Engineer: A tryptophan sits among helical leucines at this site on the target, a bacterial LPS biosynthesis protein.

The target sequence: MADYDIRPLQLRILKILLAVDKVCKEHGLRYYIMAGTMLGAVRHKGFIPWDDDLDIGMPRADYDLLMSHSKEWLPKPYEAVCAENDPNYPLPFAKIQDADTTLIERMHLKYLGGIYLDVFPLDGVPQSNLKQRIHFARYEFYKRVLYFIYRDPYKHGKGPGSWLPLLCRRLFTTAGVQRSIRNVMTTYDFDKSSLVCDYDDGMRGIMPKAELGAPTPVSFEGETVWGVQDYDAYLTRKYGDYMVIPKQSGQRQHNFHYLDLDKPYSSQESSNSIL

The starting minibinder: SFFSFLEGGDEEKFDDEDNSGSGSIEETDEGEVFTLVLSTKTKKLTAVVKIDKDNNVSATVKRENKDDPDDSFTLTSDDNDPDELFFILFYGAD

Co-folded model of the target and the binder:
Amino acid sequence: MADYDIRPLQLRILKILLAVDKVCKEHGLRYYIMAGTMLGAVRHKGFIPWDDDLDIGMPRADYDLLMSHSKEWLPKPYEAVCAENDPNYPLPFAKIQDADTTLIERMHLKYLGGIYLDVFPLDGVPQSNLKQRIHFARYEFYKRVLYFIYRDPYKHGKGPGSWLPLLCRRLFTTAGVQRSIRNVMTTYDFDKSSLVCDYDDGMRGIMPKAELGAPTPVSFEGETVWGVQDYDAYLTRKYGDYMVIPKQSGQRQHNFHYLDLDKPYSSQESSNSIL
Amino acid sequence: SFFSFLEGGDEEKFDDEDNSGSGSIEETDEGEVFTLVLSTKTKKLTAVVKIDKDNNVSATVKRENKDDPDDSFTLTSDDNDPDELFFILFYGAD
């Protein structure tokens, strides 16, 4: 169980979602609540009670427009954190964070920011299983390089475990790898493809674009947001008998290293005690 | 895969007689030398990455089959494109 109250966190993340929803509707951008968020909408009419995150997907073109205009379109205190606007950002997808909060996910990653929701770009994939396997292998390679650049090379102390992180930092830059992984991810255009994915889901997440469909109104925490059109096919493929609530041992949480909903993360930059 | 050794959560040392691993980083007058040696019961992998004072990268990956010495190979890269080097390292143990 987490050391913090989950429900206040969920309600603050909901405010981020509603701001993103408004921006997307105002600017004609598609988005879909996804994964556990879509499951929560269907099974729980909102957050899954033990969930501490929220995921949305955006077709690549809409993702790129939102990220490139985020400083103009997102109201304070919300801001996008992504490879285009942070030279040290280590993920090939974005976060929309609440700058009036402080969150550290894991000590060894040492990234300081606010609470957030994740925004995953949705891209096309090829029809051939062989091409899919090669493509995902290249994605996984660059994703692991990003991880090795980002993680503390001395997480396990000085020793052989430091070899690969140190070599990656010597040979690669975050910006260079971000360009490479983006080139892999955007090889197949979303709008021209019949199969699409969130690369973070892996090959199991490849789905028909028709299943995703048009952004579809769904009730979430008493609000109307957009979700997957054929949510039953989507959730069945991902979770099987998804209406069955798992036992407590199957209920997963991130157990964030540090959380303060009342202090801006920027107020923490002069204190290294939490890093 | 080799990355299992390096990706482990806690310190991951080979602690049985059939598997071993070591990594080193050496500063020389010519530049930096990164050496990794991994050994299993049937195979040995040696990777040497040299980065000279001008940041030119050369790398050698040698994989030996202890059960069949003729089924061994060496791959070398002399360019400054580390992507293919690391792709080979990442997948070359399979």

Analyst: Every structure and effect here is computed by prediction, and none is measured. The binder has 94 residues, so all higher numbers belong to the target.

Engineer: What happens to affinity with F34L?

Analyst: Predicted affinity falls sharply. F34, on the binder's second strand, lies against target W163, L166, L167 and R170. With leucine, no reliable binding arrangement emerges, suggesting that this patch needs a broad ring.

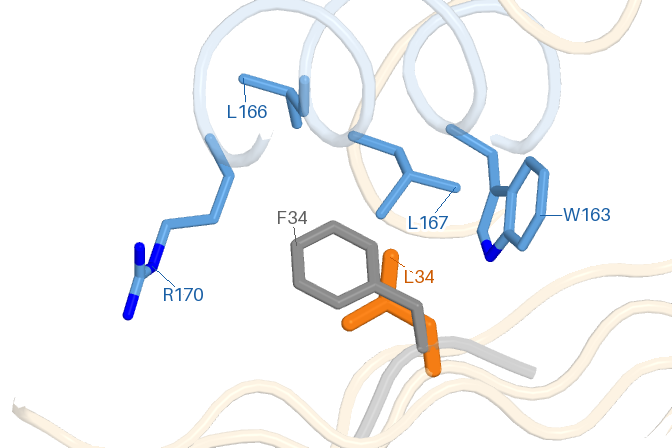
F34L overlaid on the earlier pose near W163, L166, L167 and R170, with the old side chain gray, the new orange and target residues blue. Each close-up shows one of several predicted models, with close polar atoms joined by dashes; the description keeps to bonds found in a majority of the models.

Engineer: Does E7L make the binder stickier?

Analyst: Yes, stickier in the prediction, and it becomes the working design. This first-helix position loses its salt bridge to R144 and its contact with F148, but still rests against R144. Leucine may suit the arginine's hydrocarbon stem.

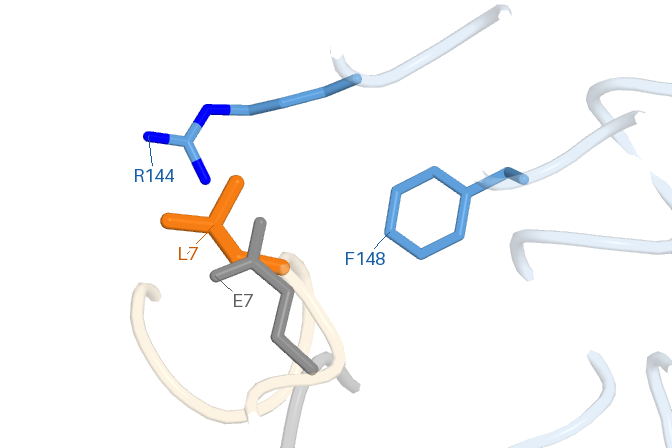
E7L beside target R144 and F148.

Engineer: Does V49L leave affinity intact?

Analyst: No, modelled affinity drops steeply. V49, on the third strand, meets W163 and L167, while the leucine variant cannot be placed confidently. Its different branching may fit poorly.

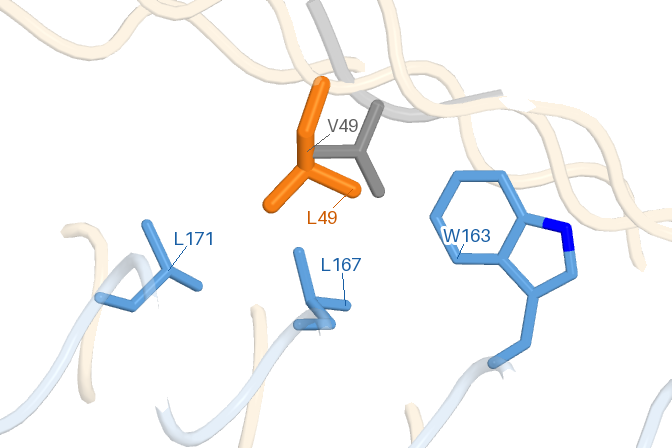
V49L with target W163, L167 and L171.

Engineer: Would ordering I51E give me a better binder?

Analyst: No, a far worse one is expected. I51, on the same strand, touches R170 and L171, and glutamate leaves the pose uncertain. Burying a charge probably costs more than pairing with R170 could repay.

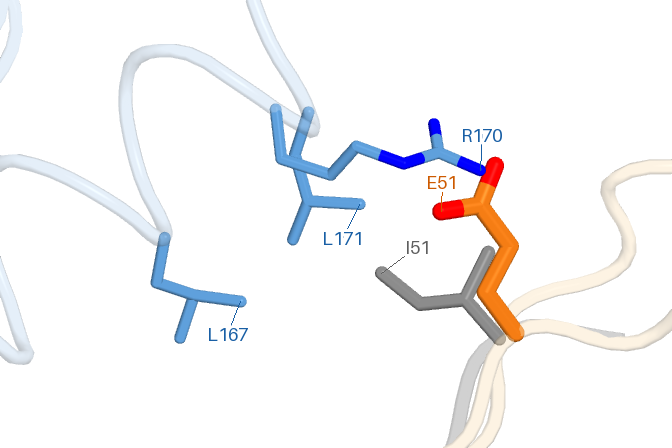
I51E overlaid on the earlier pose near target L167, R170 and L171.

Engineer: Does F3L+F86M weaken the interaction?

Analyst: No, the predicted interaction tightens, and both replacements are kept. Position 3 has no steady contact before or after. On the second helix, M86 retains phenylalanine's partners: F141, L164, L167, C168, L171 and F172. Nearby, binder D83 gains F141 and F90 gains V145. Flexible methionine may help the helix settle, though neither replacement is isolated.

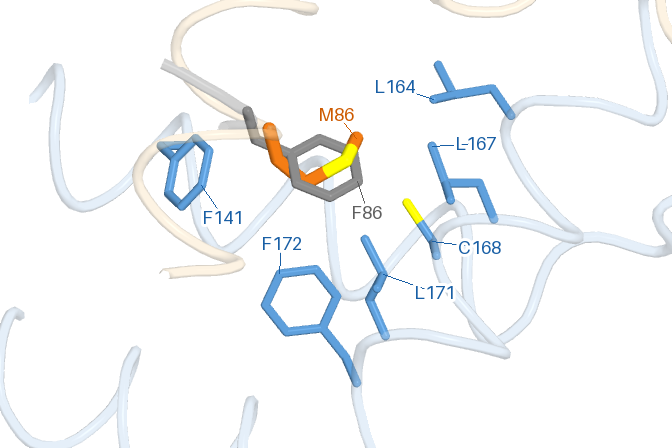
F86M among target F141, L164, L167, C168, L171 and F172.

Engineer: What happens to affinity with V49Y+D83W+Y91R?

Analyst: Computed affinity holds about steady, so the working design stays. Y49 keeps valine's partners, so size alone cannot explain V49L. W83 trades a hydrogen bond to Y142 for one to S180 and reaches V145, F172 and V177, while R91 loses tyrosine's bond to R144. Gains and losses may cancel.

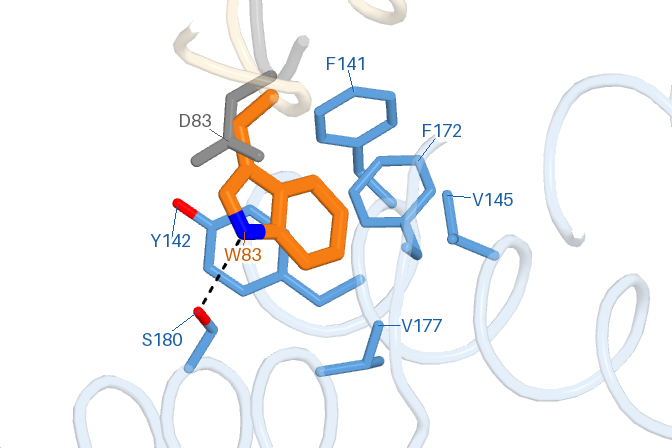
D83W with target F141, Y142, V145, F172, V177 and S180.

Engineer: Does L7K+E32I make it stickier?

Analyst: No, it is predicted to be much less sticky. Lysine puts a positive charge near R144, where leucine had packed, and I32 removes the second strand's salt bridge to R170. Either could be responsible.

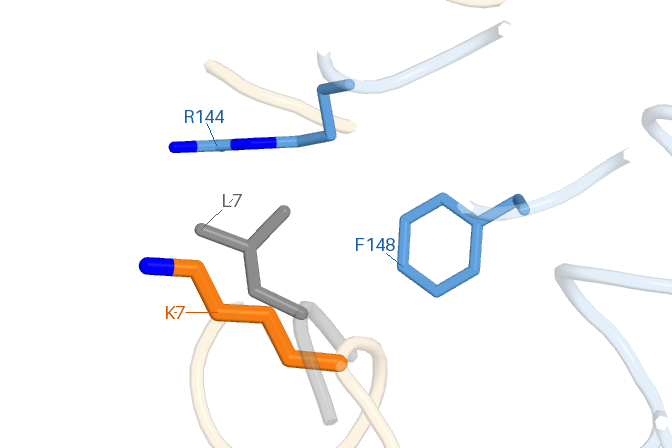
L7K beside target R144 and F148.

Engineer: Does F34V+L85P leave affinity intact?

Analyst: No, expected affinity drops heavily. Of the ring's partners, valine keeps only L167, and binder T35 loses its backbone hydrogen bond to W163. L85 only grazed the target, but proline could also distort the second helix.

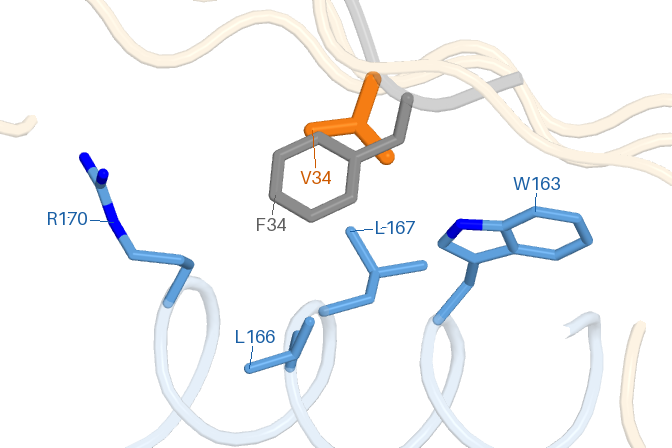
F34V with target W163, L166, L167 and R170.

Engineer: Would E11I+G21E+E32I be a better binder to order?

Analyst: No, the prediction is far worse. Loop residue 11 loses its hydrogen bond to the G161 backbone, although E21 leans more fully on P160. The R170 salt bridge disappears again, a plausible but unproven cause.

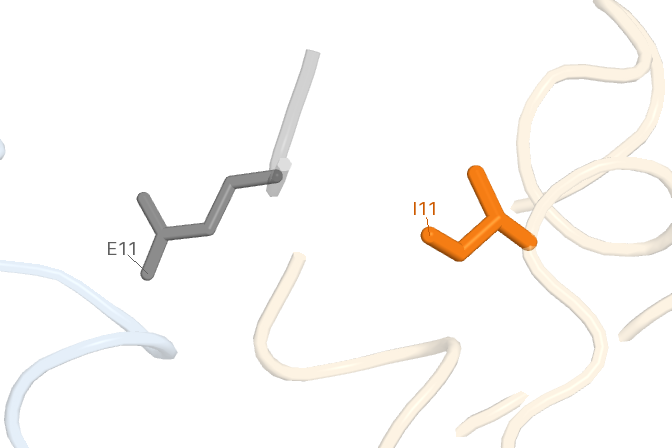
E11I, with the old binder overlaid on the new pose.

Engineer: Does L7E+F34W+L85V weaken the interaction?

Analyst: No, the modelled interaction tightens, making this the working design. E7 now forms a salt bridge with R151, W34 covers phenylalanine's patch with a larger ring, and V85 merely brushes L171. Binder L3 also gains R144 and F148. This step cannot divide the credit.

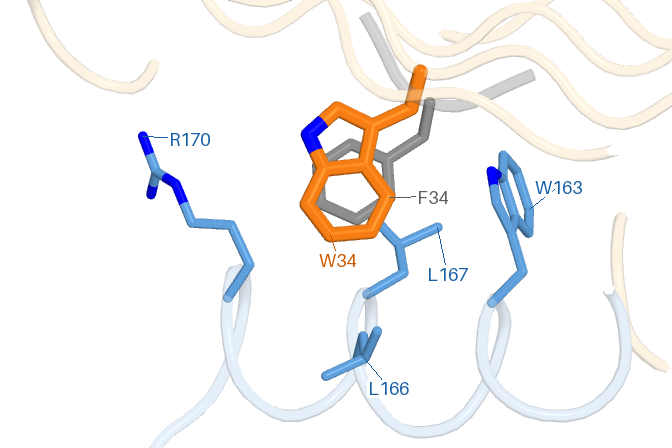
F34W against target W163, L166, L167 and R170.

Engineer: How does affinity respond to M86F+F87W+L89V?

Analyst: Predicted affinity stays about level, and none is carried forward. Along the second helix, F86 adds L164 and W87 adds A137, while V89 loses W163, perhaps an even trade.

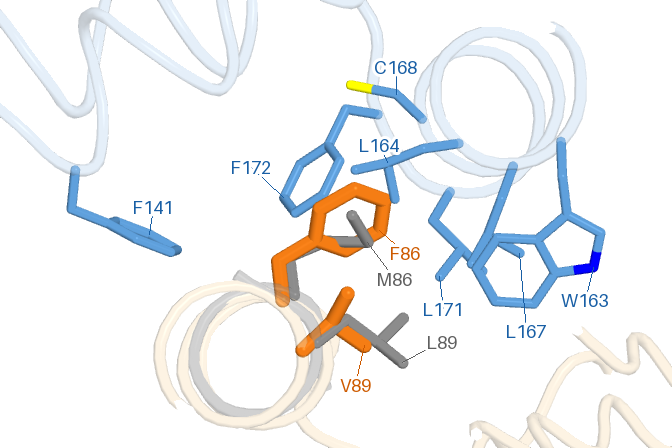
M86F+L89V with target F141, W163, L164, L167, C168, L171 and F172.

Engineer: Does L3F make the binder stickier?

Analyst: Yes, stickier as modelled, and it joins the working design. Both side chains meet R144 and F148, but a ring may stack better against arginine and phenylalanine. Binder D94 also gains a salt bridge to R144. F3 lacked steady contacts when it was replaced earlier, so its value seems to depend on context.

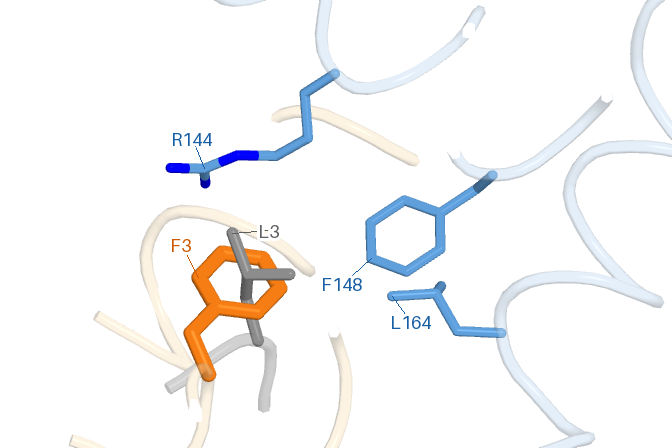
L3F near target R144, F148 and L164.

Engineer: Is affinity intact after L89E?

Analyst: No, computed affinity plunges. L89 rests on W163, and glutamate leaves no dependable pose, probably because a charge is poorly tolerated against this nonpolar surface.

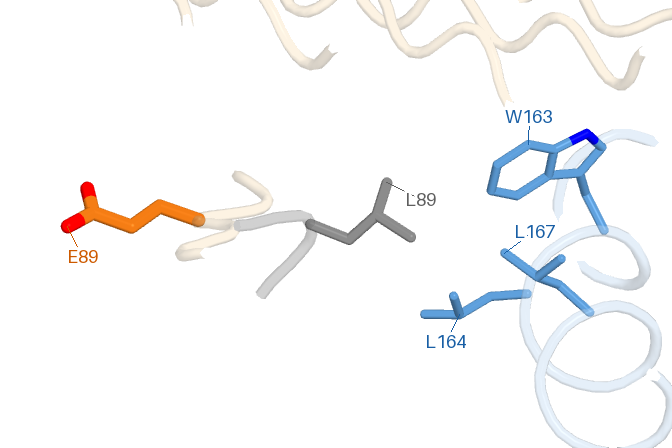
L89E overlaid on the earlier pose near target W163, L164 and L167.

Engineer: Would ordering I51L give me a better binder?

Analyst: No, an equivalent one is predicted, so I51 stays. Leucine keeps the contacts with R170 and L171. Taken with I51E, this suggests that nonpolar character matters more than branching here.

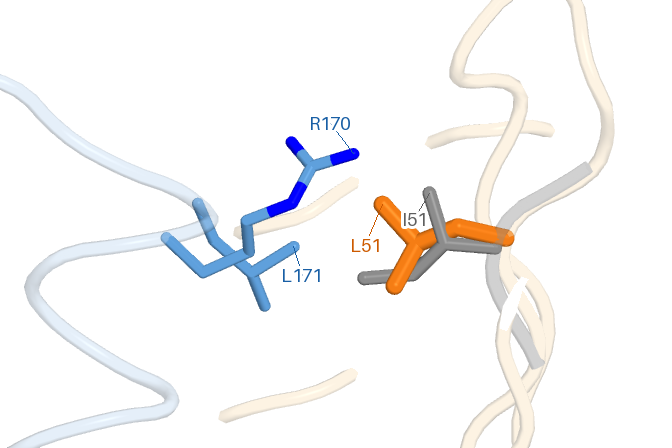
I51L beside target R170 and L171.

Engineer: Does E32I+W34T+L36A weaken the interaction?

Analyst: Yes, the predicted interaction weakens greatly. The second strand gives up its charge partner for R170, its large ring and a leucine against W163. No convincing pose remains, and the individual costs cannot be separated.

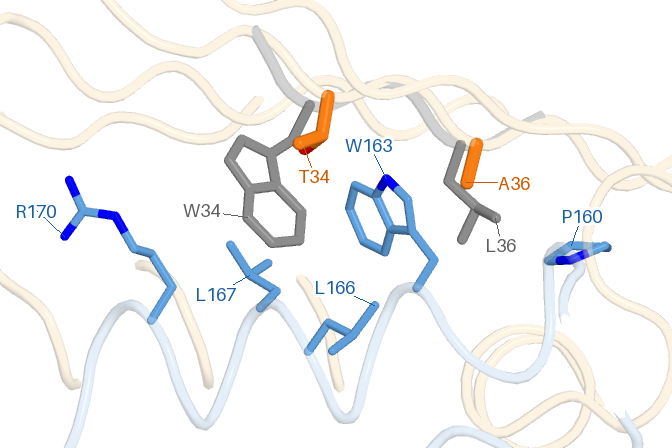
W34T+L36A overlaid on the earlier pose near target P160, W163, L166, L167 and R170.

Engineer: What happens to affinity with G9S?

Analyst: Expected affinity is essentially unchanged, and G9 stays. This loop glycine only skims K155 and H156, and serine makes no lasting contact, so little seems to be at stake.

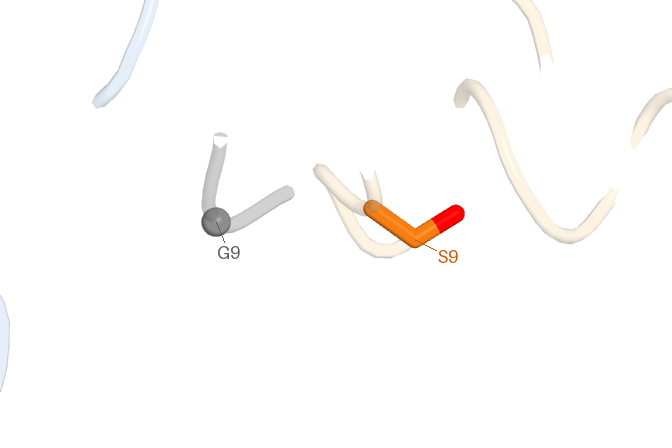
G9S, with the old binder overlaid on the new pose.

Engineer: Does T35V+V49W make it stickier?

Analyst: No, far less sticky by prediction. V35 preserves the backbone bond to W163, but W49 exchanges W163 for L171, and binder F3, P82 and D83 lose contacts. The bulky ring may shift the interface, though T35V could contribute.

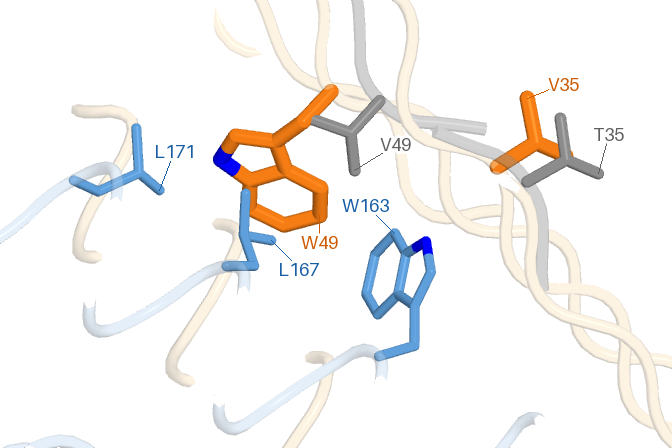
T35V+V49W with target W163, L167 and L171.

Engineer: Which design comes out best?

Analyst: The working design after L3F, predicted to bind far better than the start. Positions 3 and 7 are back to their starting residues, leaving F34W+L85V+F86M.

Its sequence: SFFSFLEGGDEEKFDDEDNSGSGSIEETDEGEVWTLVLSTKTKKLTAVVKIDKDNNVSATVKRENKDDPDDSFTLTSDDNDPDEVMFILFYGAD

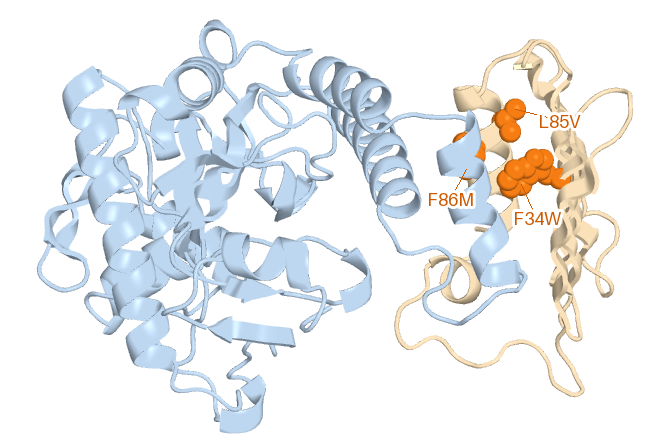
The final complex, with the target pale blue, the binder pale orange and side chains that differ from the start as orange spheres.

Engineer: So what does this target want from a binder?

Analyst: The predictions favor nonpolar cover over the target helix running through W163 to L171. That means a large aromatic at binder position 34, valine at 49, isoleucine or leucine at 51, and leucine at 89, with L36 also against W163. Methionine or phenylalanine at 86 spans F141 and F172. At the edges, they favor phenylalanine at 3 against R144 and F148 in the final setting, and probably glutamate at 32 facing R170, though that position never changes alone. Position 7 accepts leucine or glutamate, depending on context.

They argue against acidic residues at 51 or 89, a smaller side chain at 34, and leucine at 49. From combined replacements only, they also caution against lysine at 7, proline at 85 and tryptophan at 49.